Side-chain requirements of a minibinder against an actinomycete helix-turn-helix protein

The target was a DNA-binding helix-turn-helix protein from Actinomycetes.

Target sequence: MPENAQSHLEGRSERVDLGGMVDALKVLAHPVRLQILQWLRDPRAEFPIEQGIADPDEYGVCIKQITDKVGLAQSTVSAFMRALEREGLVTSTRIGKWTHYKRNETRIAEVRSQVATLI

Starting binder sequence: DEEDEDEELEGEYREVFMMPIAAFVLLGGEISPELERRLRRAMRRARRRGLSPEEAFMLGVRVLRRWLRRQQQ

Here is the predicted structure of the unmutated complex.
Amino acid sequence: MPENAQSHLEGRSERVDLGGMVDALKVLAHPVRLQILQWLRDPRAEFPIEQGIADPDEYGVCIKQITDKVGLAQSTVSAFMRALEREGLVTSTRIGKWTHYKRNETRIAEVRSQVATLI
Amino acid sequence: DEEDEDEELEGEYREVFMMPIAAFVLLGGEISPELERRLRRAMRRARRRGLSPEEAFMLGVRVLRRWLRRQQQ
């Protein structure tokens, strides 16, 4: 019987308050969702931001621009963004008819800190 | 022509393969094709050995840590 068999017989993550970290990592454990989050680090460098309706530093990038860069169906990309938002990694703002997404740096820093504790 | 790792990444093992990469990015790292290949190879080995998802994740963390040390030289 390897001792790893009882590594977590309590049925939850180590230091249980880190369960949110695992959930966030599971959402980020997808190459496209992860890539979107990285692109949103610098919207002006990564997207063709025009002098438009919304300041990308305040509200992020509209779903149309994200979809165009990803190159998949908009319904698929929208589902990716909702998954990221469910874990708090992005926030959304509707401006006109378009939803905009930006990084939630507070939540990302929280997850980063939790990851650093385990590495 | 024996690059079949993409066909073996299903369900939990796809998540395990990506979790060390996600952790690296959260620590401020940039994704490189070389690191991604190293992690993918480690995950394939973990799957073939029958390691649990947790054991596979920890293997990926060790690969990442070793790679980071090499980058600091």
């Amino acid at each position: 019987m390897p001792e790893n068999a009882q590594s977590h017989l309590e049925g939850r993550s180590e230091r249980v308050d880190l369960g949110g970290m695992v959930d966030a990592l599971k959402v980020l454990a997808h190459p496209v969702r992860l890539q979107i989050l990285q692109w949103l680090r610098d919207p002006r460098a990564e997207f063709p931001i025009e002098q438009g309706i919304a300041d990308p530093d305040e509200y992020g990038v509209c779903i149309k621009q994200i979809t165009d860069k990803v190159g998949l169906a908009q319904s698929t990309v929208s589902a990716f963004m909702r998954a990221l938002e469910r874990e708090g990694l992005v926030t959304s703002t509707r401006i006109g008819k378009w939803t905009h997404y930006k990084r939630n740096e507070t939540r990302i820093a929280e997850v980063r800190s939790q990851v650093a504790t385990l590495i | 022509d024996e690059e079949d790792e993409d066909e073996e990444l299903e369900g939990e093992y796809r998540e395990v393969f990506m979790m060390p990469i996600a952790a690296f990015v959260l620590l401020g790292g940039e994704i490189s094709p070389e690191l991604e290949r190293r992690l993918r190879r480690a995950m394939r080995r973990a799957r073939r050995r029958g390691l649990s998802p947790e054991e596979a994740f920890m293997l990926g963390v060790r690969v990442l840590r070793r790679w980071l040390r090499r980058q600091q030289q």

All structures and binding effects described here, however plausible, were computed rather than measured.

The first mutant combined M18L and G50R. In the binder, Met18 of helix 1 lay against target Ala29 and Pro31, while Gly50 occupied a loop without lasting target contact. Under these substitutions the predicted interface became stronger, and the mutant became the parent, the design on which further changes were made. Leu18 touched only target Ala29, and Arg50 stayed free, so the contacts did not explain the gain.

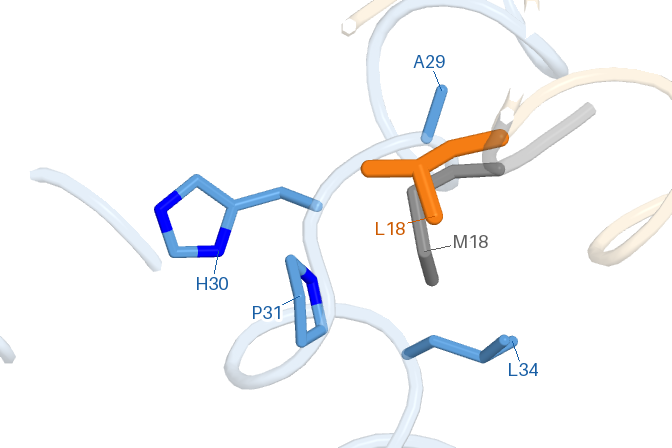
M18L beside target Ala29 and Pro31, with the old side chain gray, the new one orange and target residues blue. Each close-up shows one of several predicted models, with close polar atoms joined by dashes; the text goes by what most predictions agree on, which may be fewer bonds.

E3D, D4N and D6N altered the binder's acidic N-terminal loop at positions that had no hold on the target. Judged against the parent, they diminished predicted binding and were dropped. The new residues made no contacts either; the loss of negative charge may have mattered.

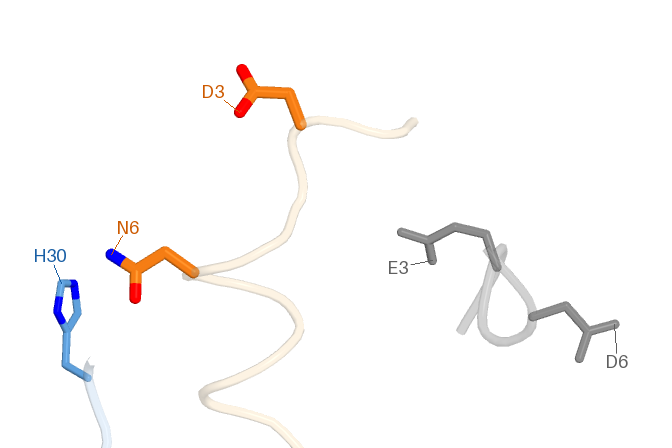
D6N and E3D near target His30, with the old binder laid onto the new pose.

R47Q changed a helix 2 residue outside the interface, and L68I a helix 3 residue resting on target Ile119. In simulations this mutant was predicted to bind more favorably than the parent, and both substitutions were kept. Gln47 remained free and Ile68 only grazed target Ile119, leaving the improvement unexplained.

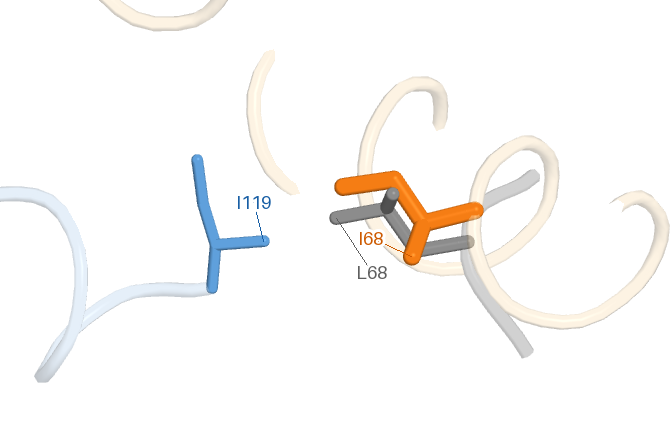
L68I beside target Ile119.

A22V and R65L came next. Binder Ala22, in helix 1, sat against target Leu28, while Arg65, in helix 3, hydrogen-bonded to the backbone of target Leu118. The pair was predicted to make the binder far inferior to the parent and was discarded. The mutant could not be placed reliably on the target. Branched valine may have crowded a close-fitting site, and a leucine side chain cannot donate a hydrogen bond.

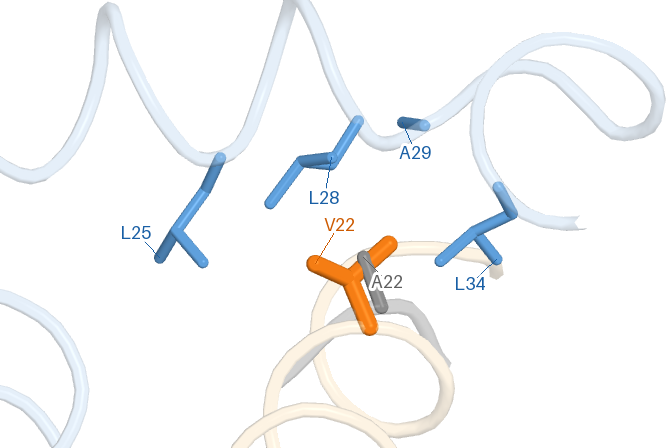
A22V among target Leu25, Leu28, Ala29 and Leu34.

L26I and F57P replaced a helix 1 leucine touching target Leu28 and a helix 3 phenylalanine touching target Met21, Leu25 and Leu118. The modelled interface became much weaker, and the parent stood. Ile26 reached target Leu28, Val111 and Arg112, its backbone hydrogen-bonding to the last, but Pro57 made no lasting contact. Binder Ala23 also lost target Leu25 and Val115, and binder Val61 lost target Leu118. Proline, which removed an aromatic surface and tends to disrupt helices, was the likelier cause.

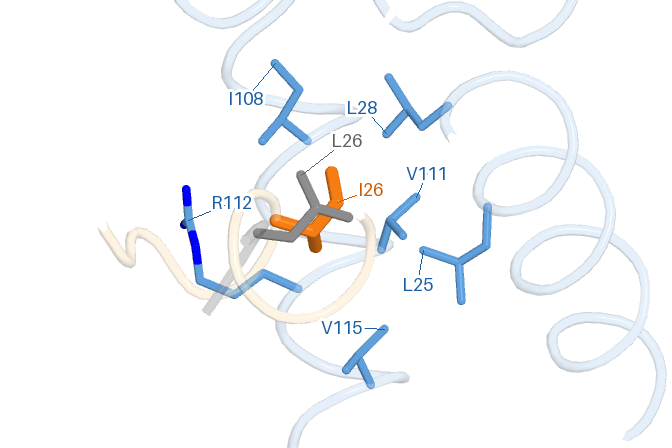
L26I among target Leu28, Val111 and Arg112.

L18P and L26F changed helix 1 leucines that met target Ala29 and Leu28, respectively. Relative to the parent, they reduced computed binding and were not retained. Pro18 still met target Ala29, as binder Ala22 now did, and Phe26 added target Ile108, Val111 and Arg112, with a hydrogen bond from its backbone to that arginine. However, binder Val25 lost target Gln38, and binder Phe57 lost target Leu118. The larger ring or the proline may have disturbed the fit elsewhere.

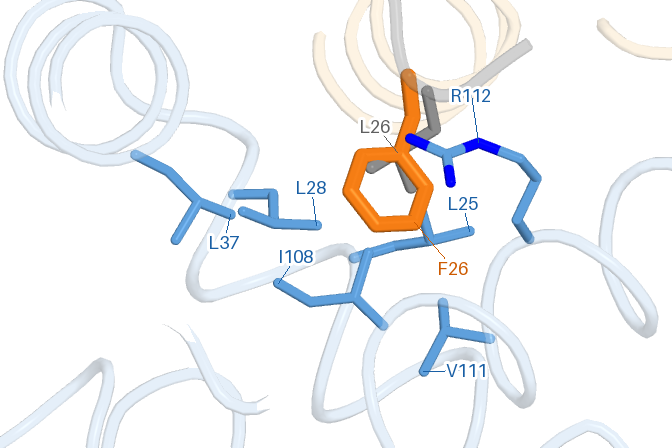
L26F among target Leu28, Ile108, Val111 and Arg112.

A22K and A23I enlarged adjacent helix 1 alanines, the first facing target Leu28 and the second target Leu25 and Val115. The mutant was computed to bind far less favorably than the parent and was set aside. No dependable binding geometry emerged. This hydrophobic surface probably offered little room for added bulk and little compensation for burying lysine's charge.

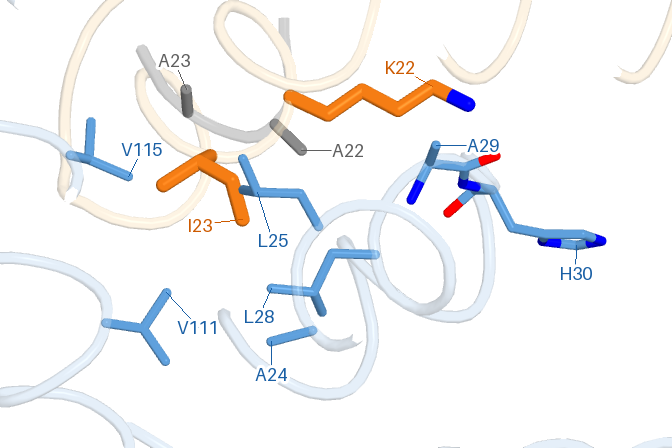
A22K and A23I near target Leu25, Leu28 and Val115, with the mutant laid onto the parent's pose.

L27H was paired with F57L. Binder Leu27, in helix 1, covered target Val115, Ala116 and Ile119, and binder Phe57 covered target Met21, Leu25 and Leu118. In expected binding the mutant was greatly inferior, so the parent remained. Its position on the target was uncertain. Polar histidine may have suited the nonpolar patch poorly, and leucine may have underfilled the space left by the ring.

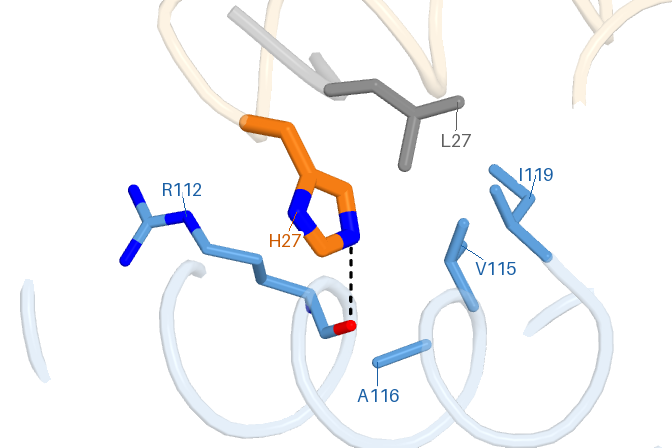
L27H beside target Val115, Ala116 and Ile119.

E15D shortened a helix 1 glutamate that only brushed target Ala29, while A22R replaced the alanine on target Leu28. Under these substitutions the predicted interface weakened sharply, and neither was kept. No well-defined complex was obtained. As with lysine, a long charged side chain at position 22 was probably hard to accommodate.

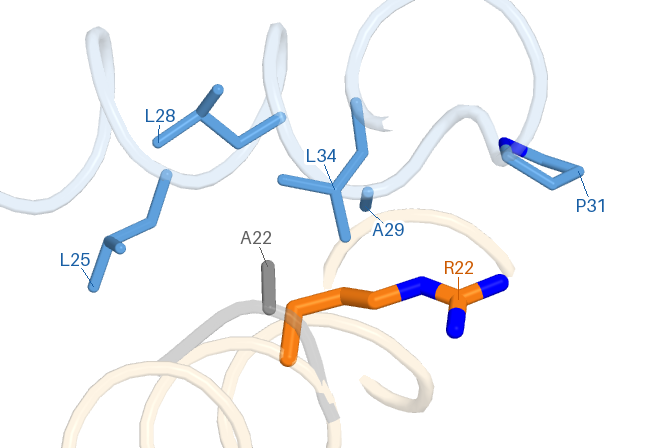
A22R among target Leu25, Leu28, Ala29 and Leu34.

F24Y in helix 1 and E54L in helix 3 affected residues without persistent target contacts. Judged against the parent, they conferred essentially no change in predicted binding and were not adopted. Neither Tyr24 nor Leu54 engaged the target, consistent with tolerant positions.

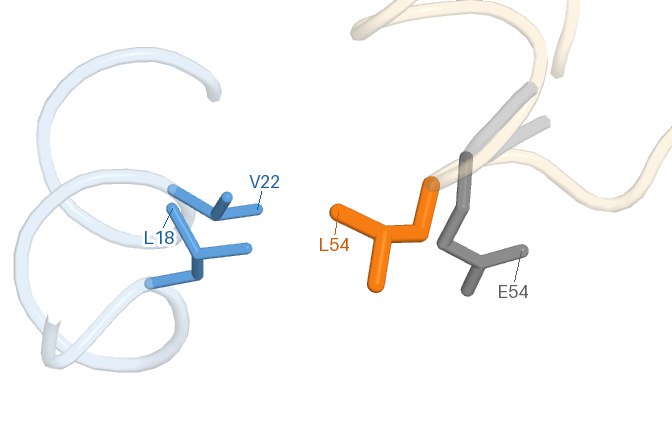
E54L near target Leu18 and Val22.

M19F and L26R both lay in helix 1, where Met19 spanned target Val22, Leu25 and Lys26, and binder Leu26 met target Leu28. In simulations the mutant was predicted to bind much less favorably than the parent and was rejected. It had no trustworthy placement. A rigid ring may have fitted less well than flexible methionine, and arginine would have brought charge to a hydrophobic contact.

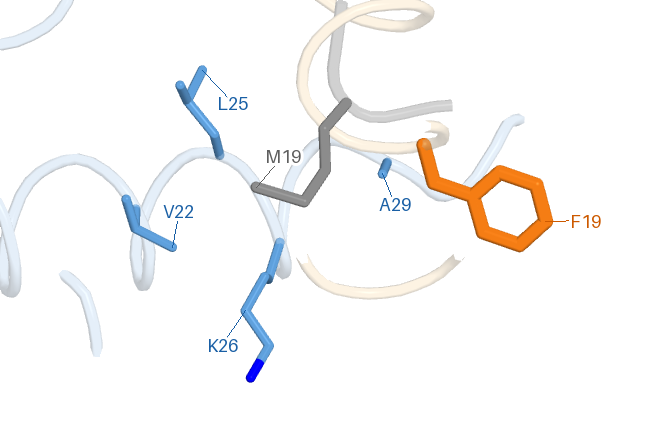
M19F beside target Val22, Leu25 and Lys26.

L27P replaced the leucine on target Val115, Ala116 and Ile119, and R65A the arginine bonded to the backbone of target Leu118. Together they were predicted to leave the binder far inferior, and the parent was retained. The modelling gave no convincing complex. Proline probably distorted helix 1 and reduced its packing surface, while alanine could not supply the side-chain hydrogen bond.

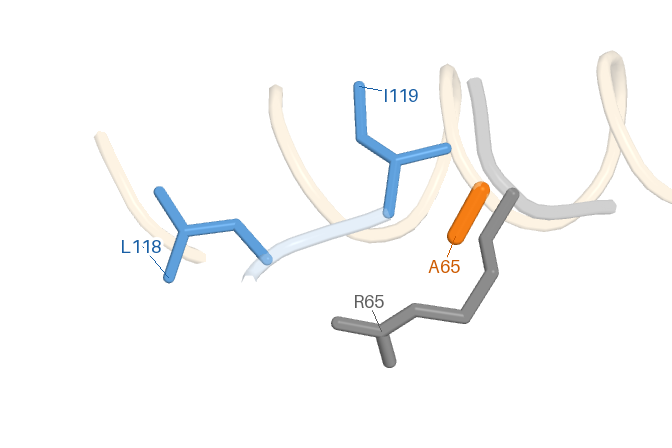
R65A near target Leu118 and Ile119, with the mutant laid onto the parent's pose.

F24Y returned alongside P53A and L59E in helix 3, all at positions off the interface. The computed interface became stronger, and this mutant became the parent. None of the new residues contacted the target. Because F24Y had appeared in a neutral pair, the helix 3 changes were plausible contributors, perhaps through helix stability or charge, but neither was tested alone.

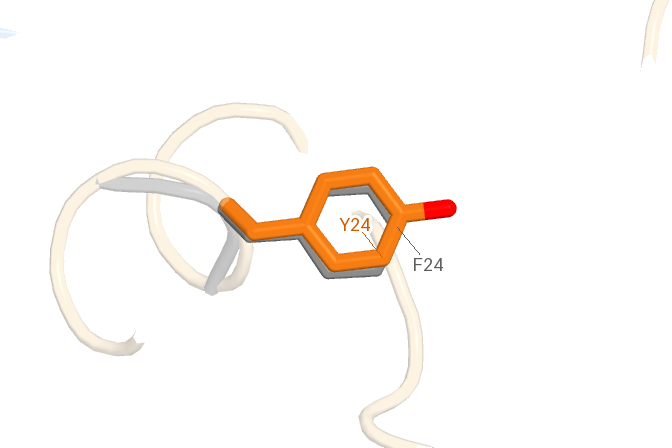
F24Y, with no target residue close enough to be drawn.

I31V, in a loop, and M43I, in helix 2, exchanged hydrophobic residues that did not engage the target. Compared with the parent, they improved predicted binding and were carried forward. Val31 and Ile43 remained off the interface, but binder Glu15 now lay against target Lys26. Altered packing within the binder may have brought these oppositely charged residues together.

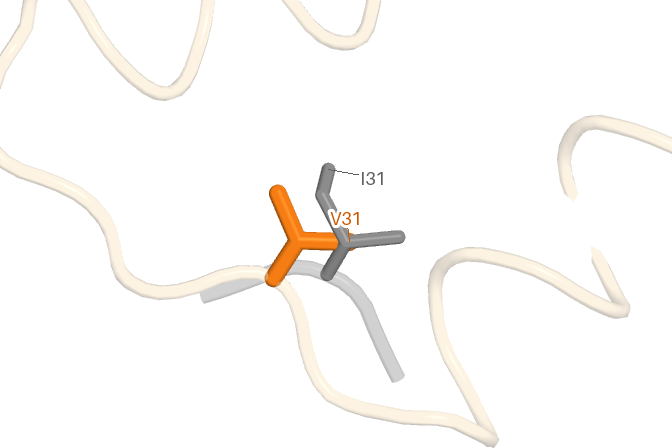
I31V, with no target residue within drawing distance.

P20N in helix 1 and R70E in helix 3 also replaced residues lacking stable target contacts. The mutant was predicted to bind more favorably than the parent and succeeded it. Asn20 and Glu70 formed no contacts, so the benefit was presumably indirect. Removing proline might have relaxed the main binding helix, although the charge reversal could also have contributed.

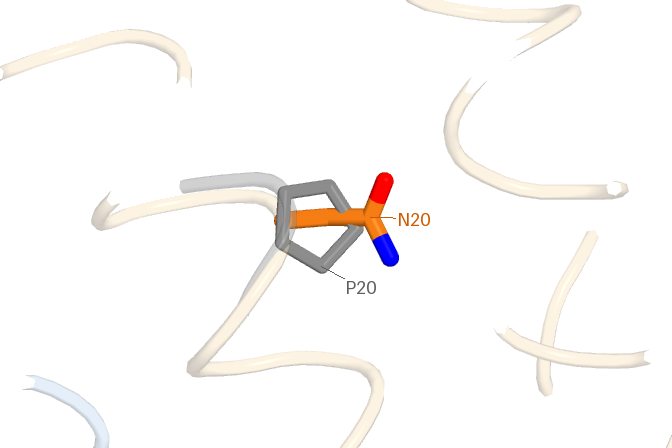
P20N, with the old binder laid onto the new pose and no target residue near enough to show.

E54P and R65Q altered helix 3. Binder Glu54 skimmed target Met1, while binder Arg65 bonded to the backbone of target Leu118 and leaned on target Ile119. In expected binding the mutant was about on par with the parent, which was kept. Pro54 made no contact and binder Met58 lost target Leu118, but Gln65 preserved both of arginine's interactions. This suggested that position 65 needed a hydrogen-bond donor more than a positive charge.

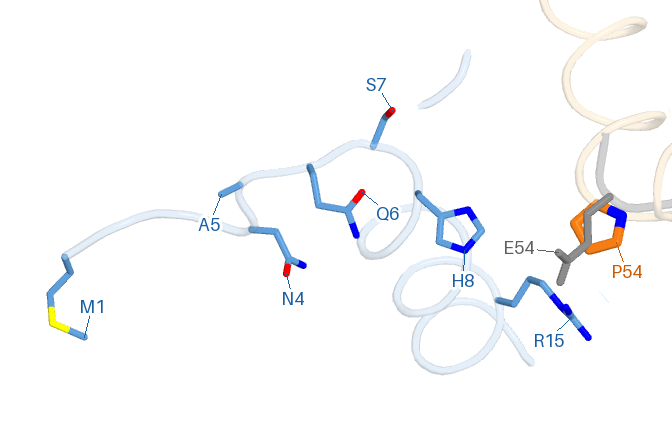
E54P near target Met1, Asn4 and Ala5.

A22V reappeared with V61W. Binder Ala22 by now touched target Leu28 and Leu34, and Val61, in helix 3, touched target Leu118 and Ile119. The modelled interface became far weaker, and both substitutions were dropped. Trp61 added target Val115 and a hydrogen bond to the backbone of target Leu118, while binder Val22 traded target Leu34 for Leu25. Binder Leu18, Ala23 and Val25 lost target Pro31, Leu25 and Leu34, respectively, suggesting that the extra bulk had unseated helix 1.

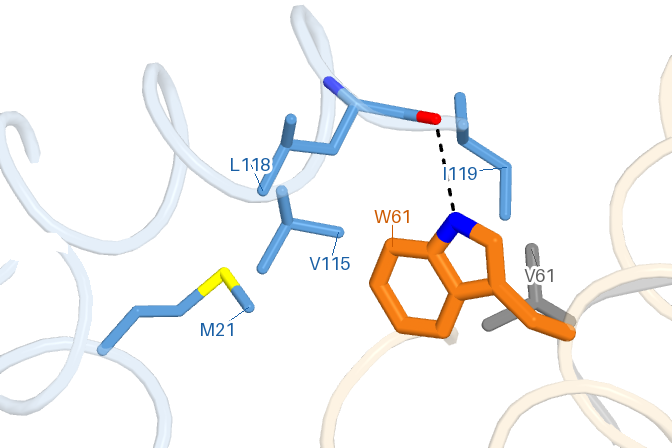
V61W among target Val115, Leu118 and Ile119.

E12V, E15M and A22Y all fell in helix 1, where Glu12 was free, Glu15 met target Lys26, and Ala22 met target Leu28 and Leu34. Judged against the parent, they greatly diminished predicted binding and were discarded. Val12 stayed free, Met15 kept target Lys26, and Tyr22 added target Ala29. However, the binder shifted, its Leu18 losing target Pro31 and its Val25 losing target Leu34 and Gln38. The tyrosine ring probably acted as a wedge.

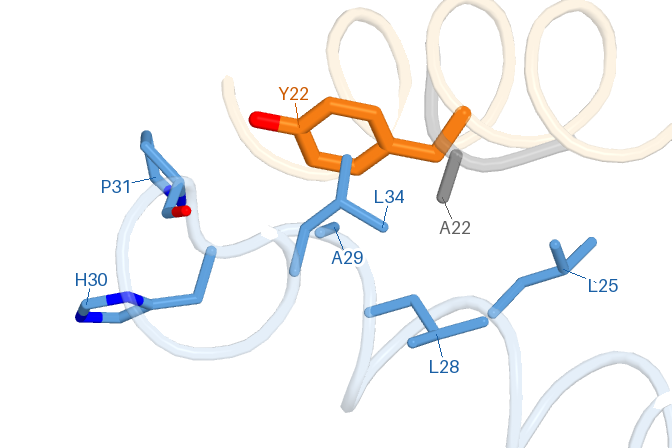
A22Y among target Leu28, Ala29 and Leu34.

V25L lengthened a helix 1 residue lying against target Leu34 and Gln38, and A53L a helix 3 residue off the interface. In simulations the mutant was computed to bind far less favorably than the parent and was not kept. Binder Leu25 retained only target Leu34, Leu53 made no contact, and binder Glu15 lost target Lys26. Compact valine may have matched this site better, although an effect of Leu53 on the fold could not be excluded.

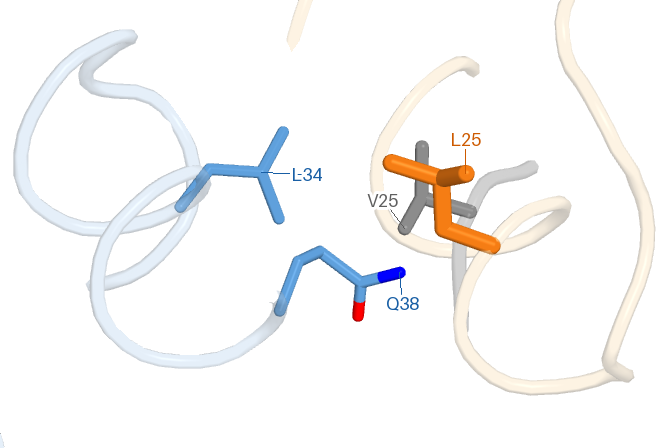
V25L beside target Leu34 and Gln38.

The best design carried M18L, P20N, F24Y, I31V, M43I, R47Q, G50R, P53A, L59E, L68I and R70E. It was predicted to bind far better than the starting design, through a confidently modelled interface.

Final binder sequence: DEEDEDEELEGEYREVFLMNIAAYVLLGGEVSPELERRLRRAIRRAQRRRLSAEEAFMEGVRVLRRWIREQQQ

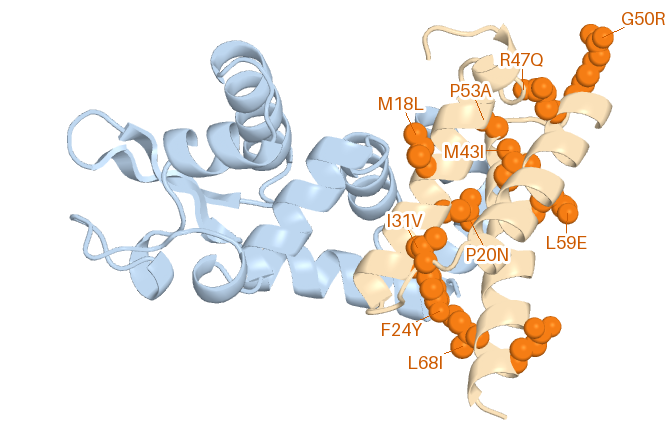
The final complex, with the target pale blue, the binder pale orange and side chains that differ from the start as orange spheres.

Overall, the predictions favored a closely fitted hydrophobic face on helices 1 and 3, although no substitution was tested alone. On helix 1 they favored alanine at position 22, against target Leu28 and Leu34, and at 23, against target Leu25 and Val115. Medium-sized nonpolar residues surrounded these: Leu18 on target Ala29 and Pro31, Met19 on target Leu25 and Lys26, Val25 on target Leu34 and Gln38, Leu26 on target Leu28 and Val111, and Leu27 on target Val115, Ala116 and Ile119. Binder Glu15 met target Lys26 alongside them. On helix 3, they favored aromatic Phe57 against target Leu25 and Leu118, nonpolar binder Met58, Val61 and Leu64 around target Leu118 and Ile119, and a donor at position 65, arginine or glutamine, for the backbone of target Leu118.

The predictions disfavored mutants that enlarged binder Ala22, put charged or polar groups into the hydrophobic face, or placed proline at its packing positions. Larger side chains often gained local contacts while others were lost, whereas the predicted improvements came mostly from changes outside the interface that left this face intact.